# Nanobody mutations against a Streptomycetaceae thioredoxin domain-containing protein

Target sequence: MAAVGVHHPKEDAEFDFVLAHVGGPVLAYFWGVWAAACKDLEPVVKDVAREYAGRVAVVRTDIVRCPAATKRYEVLGAPTFVLIRDGEAVATTTEATDGAGVRAFLDAHL

Starting nanobody, numbered sequentially along the chain: DVQLQESGGGLVQAGGSLRLSCAASGSVSSFNVMGWWRQAPGKEREFVARILRDGSTDLADSVKGRFTISIDSAENTLALQMNRLKPEDTAVYYCFAYIRRFYWGQGTQVTVSS

All structures and binding effects here are computed predictions, not measurements.

## Step 1: L52S

Q: Is L52S predicted to strengthen or weaken binding?

A: To weaken it greatly. In the binder's CDR2, leucine rests against target V33, which serine only grazes. The starting design seems to need that hydrophobic contact, although binder R50 gains a salt bridge to target D62.

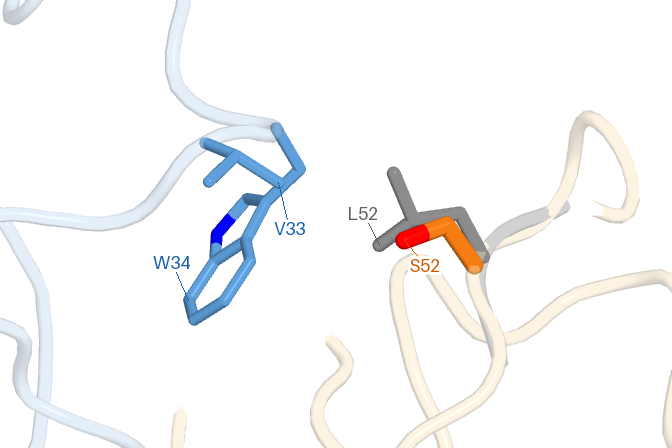
L52S near target V33 and W34, with the old side chain gray, the new one orange and target residues blue. Throughout, dashed lines are the polar contacts of just the one model drawn; only those that persist from model to model count as bonds in the text.

## Step 2: R50S

Q: After R50S, is the binder predicted to attach better?

A: No, about as before. This CDR2 arginine lies against target V64 and serine hardly reaches it, so the contact appears dispensable. The starting design remains the incumbent, the best so far.

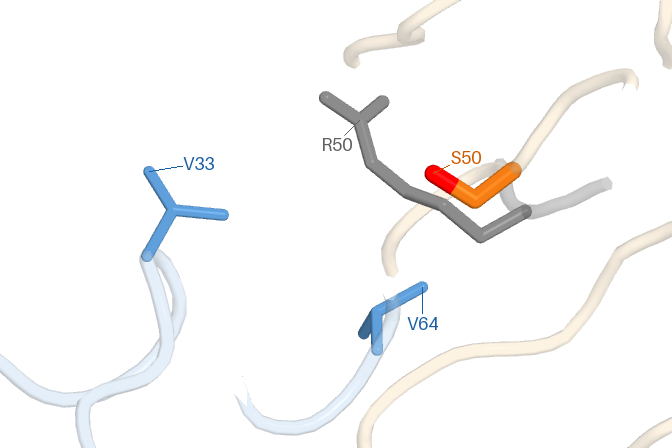
R50S near target V33 and V64.

## Step 3: Y98T

Q: Is Y98T predicted to improve binding, or be a liability?

A: A major liability. The CDR3 tyrosine touches target W34 and G77 and hydrogen-bonds to the A78 backbone. Threonine keeps only W34, probably being too short to span this surface, and binder R101 loses target L76.

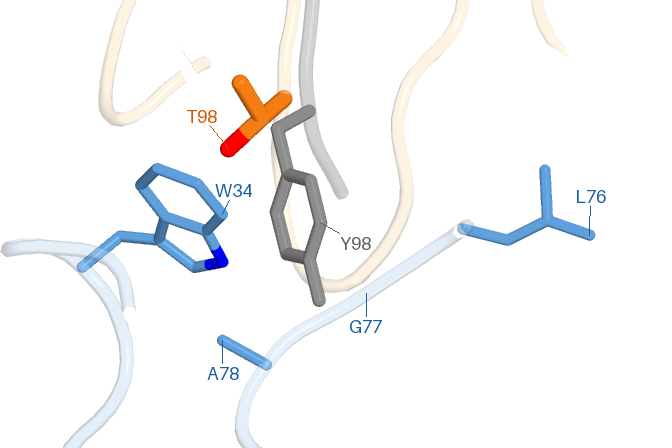
Y98T near target W34, L76, G77 and A78.

## Step 4: R50K+Y98T

Q: Would R50K+Y98T be expected to bind less well than the incumbent?

A: Yes, far less well. No reliable binding arrangement emerges. Lysine preserves CDR2's positive charge but fails to offset Y98T, which is already costly alone.

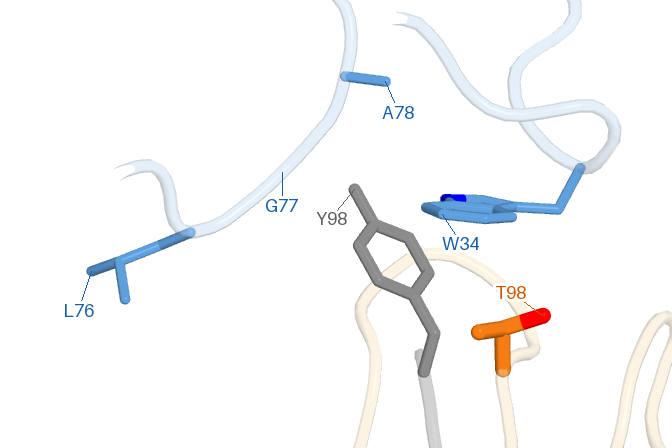
Y98T near target W34, L76, G77 and A78.

## Step 5: F96I

Q: How does predicted binding shift, if at all, with F96I?

A: Downward. The CDR3 phenylalanine covers target V64, while isoleucine scarcely meets it. Hydrophobicity without the ring's reach seems insufficient.

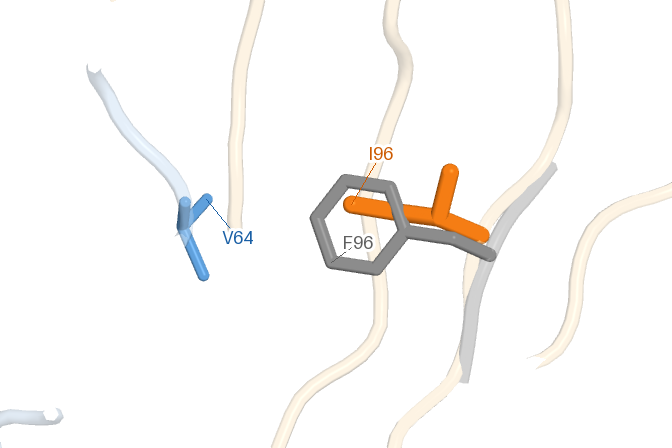
F96I near target V64.

## Step 6: N32D+V33A+Y98F

Q: Does N32D+V33A+Y98F hurt predicted binding?

A: No, it is essentially unchanged. Both CDR1 positions, 32 and 33, still touch target W34. F98 keeps W34 and G77 but lacks the hydroxyl to bond with A78, suggesting that the ring matters more. The incumbent stays.

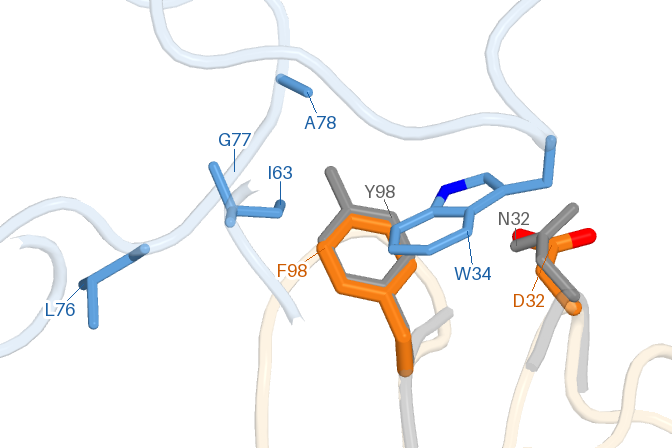
Y98F and N32D near target W34, I63, L76, G77 and A78.

## Step 7: V33A+F96R+Y98N

Q: Is V33A+F96R+Y98N predicted to strengthen or weaken binding?

A: Neither; it stays about the same. The binder docks differently, trading these positions' contacts around target W34 and V64 for target E74. That glutamate touches A33, forms a salt bridge with R96 and hydrogen-bonds with N98. This polar alternative is not carried forward.

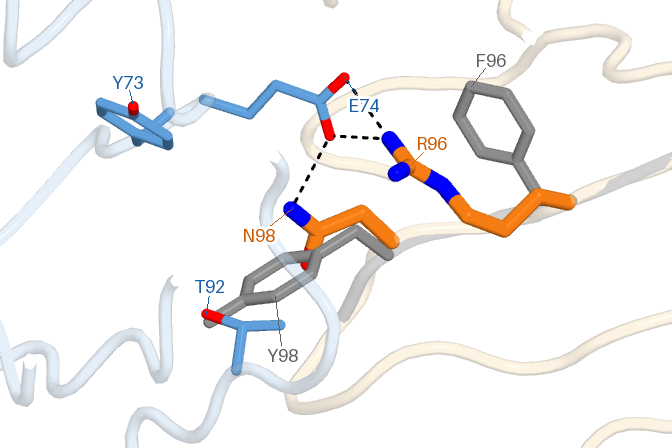
Y98N and F96R near target Y73, E74 and T92, with the old binder laid onto the new pose.

## Step 8: V33Y

Q: After V33Y, is the binder predicted to attach better?

A: No, much less well. The binder's CDR1 valine sits against target W34, and with tyrosine the complex cannot be modelled reliably. The ring may be too bulky.

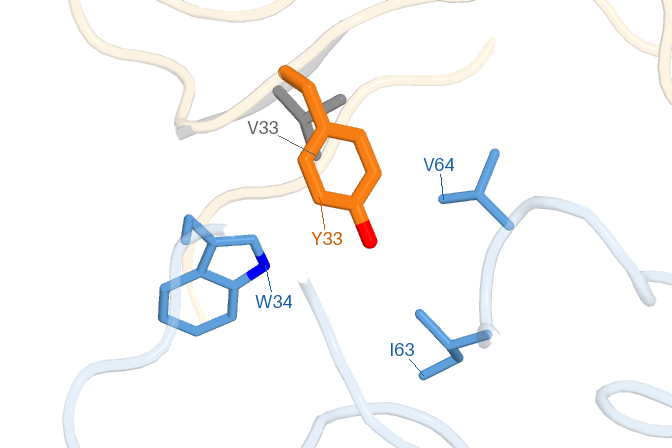
Binder V33Y near target W34, I63 and V64.

## Step 9: V33L

Q: Is V33L predicted to improve binding, or be a liability?

A: A liability. Leucine still touches target W34, but binder R45 now lies near the like-charged target K71. The longer side chain may nudge the binder into a poorer fit.

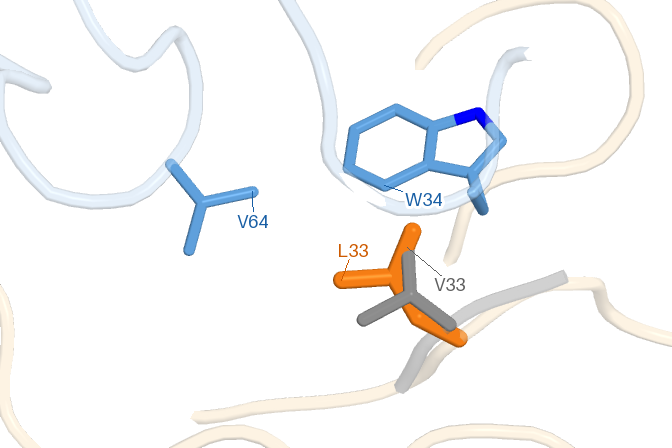
Binder V33L near target W34 and V64.

## Step 10: R50S+S56I+Y98F

Q: Would R50S+S56I+Y98F be expected to bind less well than the incumbent?

A: No, better, and it becomes the incumbent. The binder shifts, and F98 gives up target G77 and A78 to nestle among W34, I63, T70 and L76. In CDR2, S50 only brushes target V64, and position 56 makes no lasting contact before or after.

Binder V33, W37 and L52 gain target V64, R65 and W34, respectively. In the framework, W37 loses its hydrogen bond to the V64 backbone, while E44 and R45 leave target A68 and P67. Better burial of the ring may help, but no single mutation can take the credit.

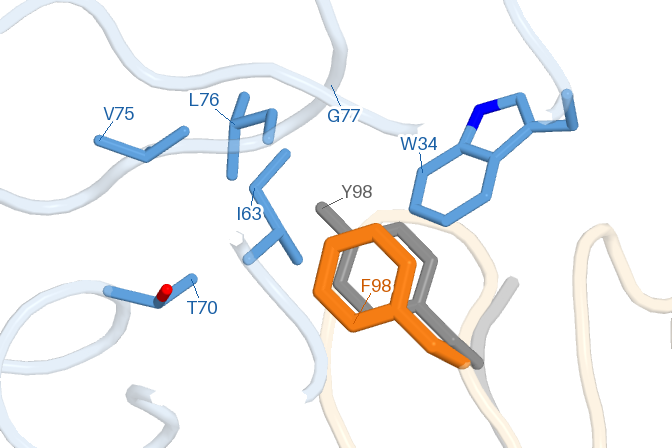
Y98F near target W34, I63, T70, V75, L76 and G77, with the old binder laid onto the new pose.

## Step 11: F96T

Q: How does predicted binding shift, if at all, with F96T?

A: Downward. The small, polar threonine loses target V64. Binder F102 picks up that contact, apparently without replacing what the ring at 96 provides.

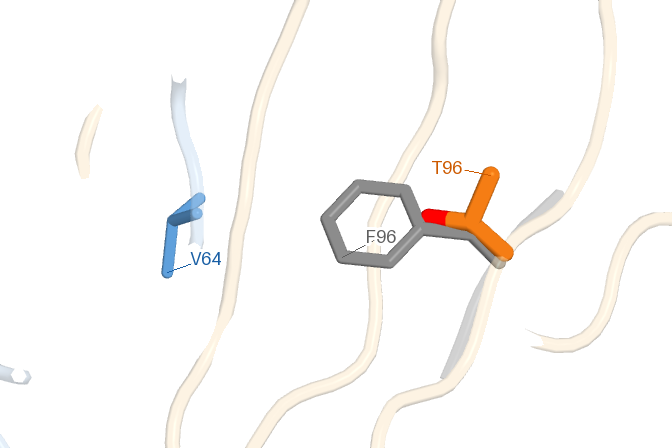
F96T near target V64.

## Step 12: N32M+V33I+R101V

Q: Does N32M+V33I+R101V hurt predicted binding?

A: Yes, severely, leaving no dependable model of the complex. In the incumbent, both CDR1 residues touch target W34, binder V33 also meets V64, and R101 in CDR3 has no stable contact. Crowding near W34 is plausible, but the effects cannot be separated.

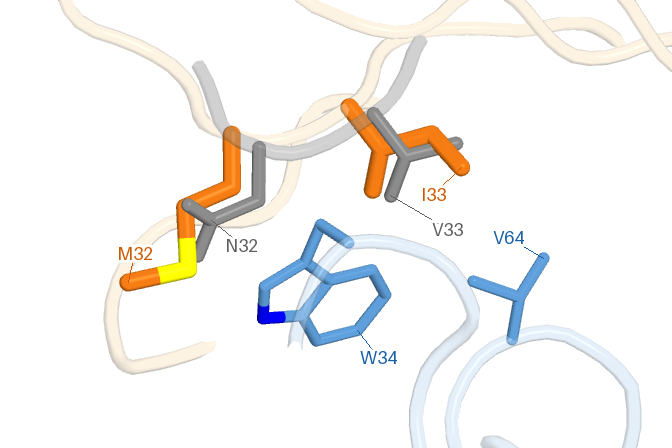
Binder V33I and N32M near target W34 and V64.

## Step 13: V33F

Q: Is V33F predicted to strengthen or weaken binding?

A: To weaken it greatly. Valine fits against target W34 and V64, whereas phenylalanine yields no trustworthy placement. As with tyrosine, there seems to be no room for a ring.

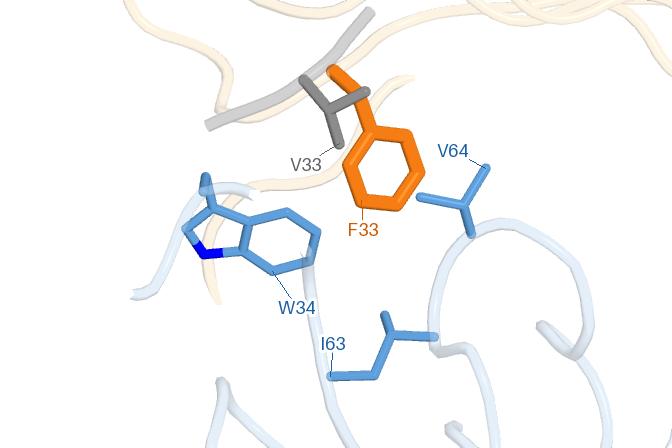
Binder V33F near target W34, I63 and V64.

## Step 14: N32G+F98V

Q: After N32G+F98V, is the binder predicted to attach better?

A: No, much less well. Glycine nearly loses target W34, and V98 keeps W34 but abandons I63, T70 and L76. The binder slips and regains its original framework contacts. Lost hydrophobic packing is a likely cause, though either mutation may contribute.

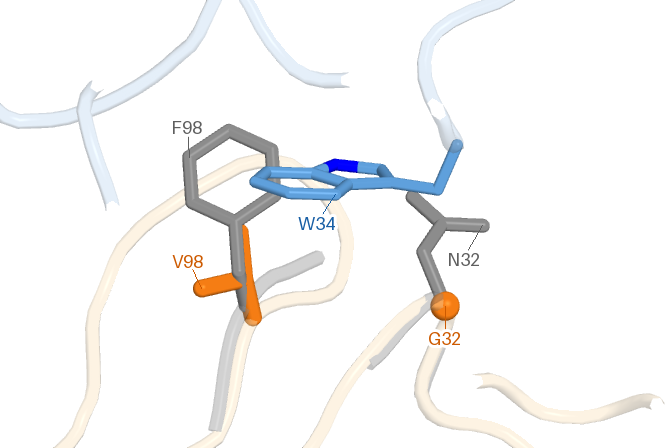
F98V and N32G near target W34, with the old binder laid onto the new pose.

## Step 15: N32D

Q: Is N32D predicted to improve binding, or be a liability?

A: It improves predicted binding and joins the incumbent. Aspartate keeps asparagine's contact with target W34 and adds a hydrogen bond to it. The similarly sized carboxylate is a stronger acceptor, which may explain the gain.

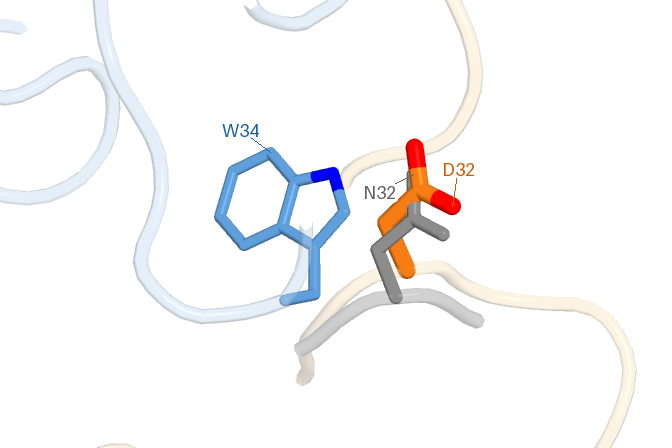
N32D near target W34.

## Step 16: D58K+F98M+F102S

Q: Would D58K+F98M+F102S be expected to bind less well than the incumbent?

A: Yes, far less well, with no credible docking. D58K reverses the CDR2 charge that pairs with target R65. The other mutations remove two CDR3 rings, F98 from its pocket and F102 from target I63, P67 and T70. Any of these could be responsible.

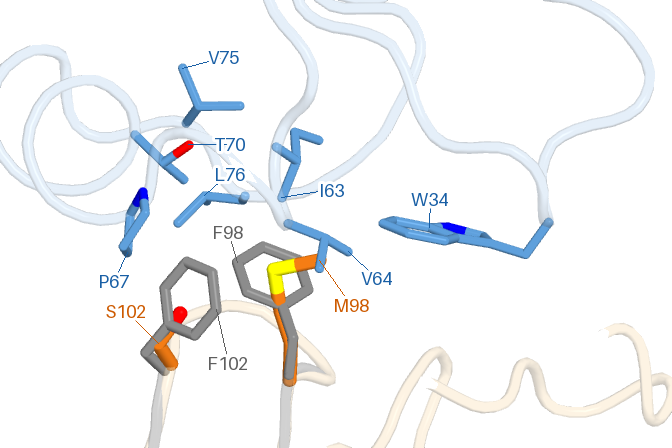
F98M and F102S near target W34, I63, V64, P67, T70, V75 and L76, with the variant laid onto the earlier design's pose.

## Step 17: D32N+D58E+F98S

Q: How does predicted binding shift, if at all, with D32N+D58E+F98S?

A: Sharply downward. N32 loses the hydrogen bond to target W34. E58 keeps the salt bridge to target R65 but approaches the negative D62. S98 leaves the pocket, only skimming W34, and the binder shifts. The losses probably add up.

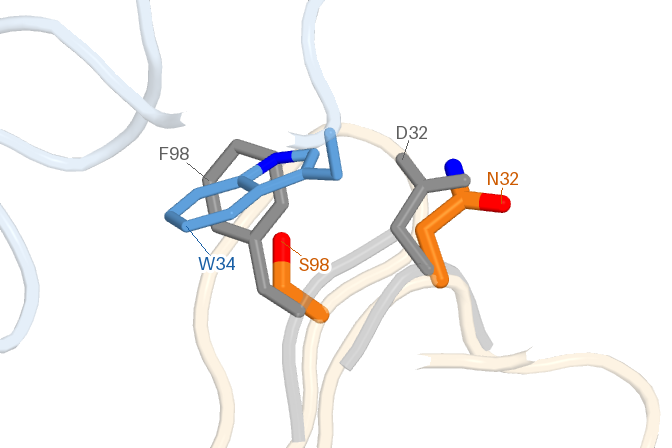
F98S and D32N near target W34, with the old binder laid onto the new pose.

## Step 18: L52S+I99L

Q: Does L52S+I99L hurt predicted binding?

A: No, it helps, and this becomes the incumbent. S52 keeps target W34 and releases target V33, which binder I56 now covers. Binder L59 gains a backbone hydrogen bond to target R65, although D58 nears the like-charged D62. CDR3 position 99 makes no lasting contact with either side chain.

I56, absent in step 1, may make the leucine at 52 unnecessary, but a contribution from I99L cannot be excluded.

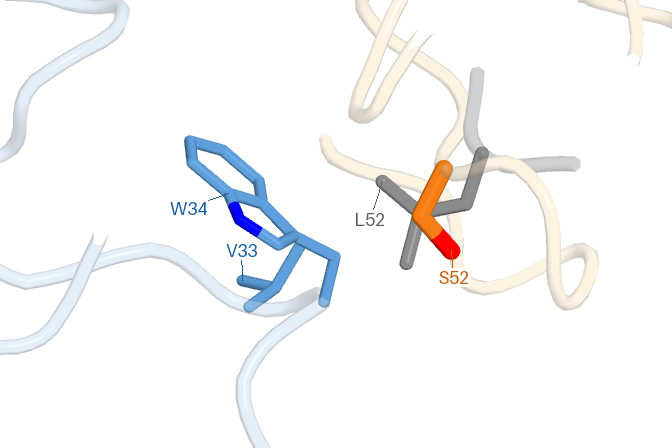
L52S near target V33 and W34.

## Step 19: S52F

Q: Is S52F predicted to strengthen or weaken binding?

A: To weaken it. Phenylalanine touches target V33 as well as W34, but binder L59 loses its backbone hydrogen bond to target R65. The bulk may keep CDR2 from settling closely.

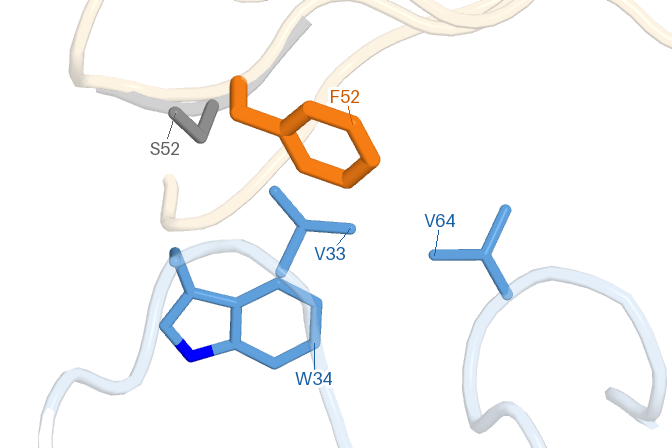
S52F near target V33, W34 and V64.

## The resulting design

The best design comes from step 18 and carries N32D+R50S+L52S+S56I+Y98F+I99L. It is predicted to bind far better than the start, with a confidently modelled interface.

Final sequence: DVQLQESGGGLVQAGGSLRLSCAASGSVSSFDVMGWWRQAPGKEREFVASISRDGITDLADSVKGRFTISIDSAENTLALQMNRLKPEDTAVYYCFAFLRRFYWGQGTQVTVSS

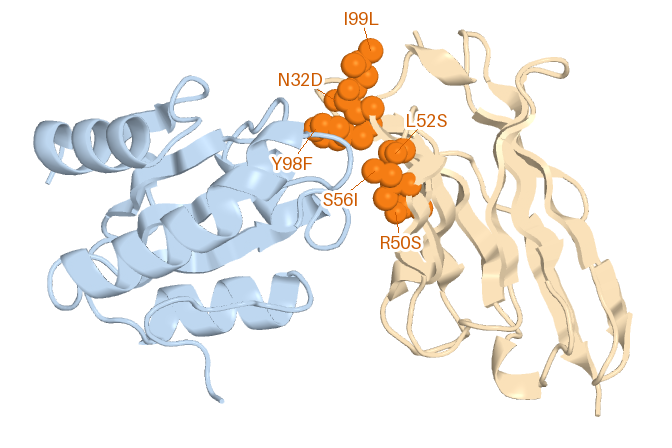
The final complex, with the target pale blue, the binder pale orange and side chains that differ from the start as orange spheres.

## What this target wants

The predictions favor aromatic rings over the target's largely hydrophobic surface. Binder F98 sits among target W34, I63, T70 and L76, F96 covers V64, and F102 meets I63, P67 and T70. Framework W37 and F47 extend this coverage across target V64, R65 and P67.

Beside target W34, they favor compact residues: valine at binder position 33 and aspartate at 32, although the latter's hydrogen bond is not seen in the final model. Serine is favored at 52 in the design carrying I56 and L99. Target R65 is met by a salt bridge from binder D58 and a backbone hydrogen bond from L59.

In this binding arrangement, the predictions argue against leucine or rings at 33, phenylalanine at 52, and smaller nonaromatic residues at 96 or 98. Changing 58 or 102 also looks risky, though neither is tested alone.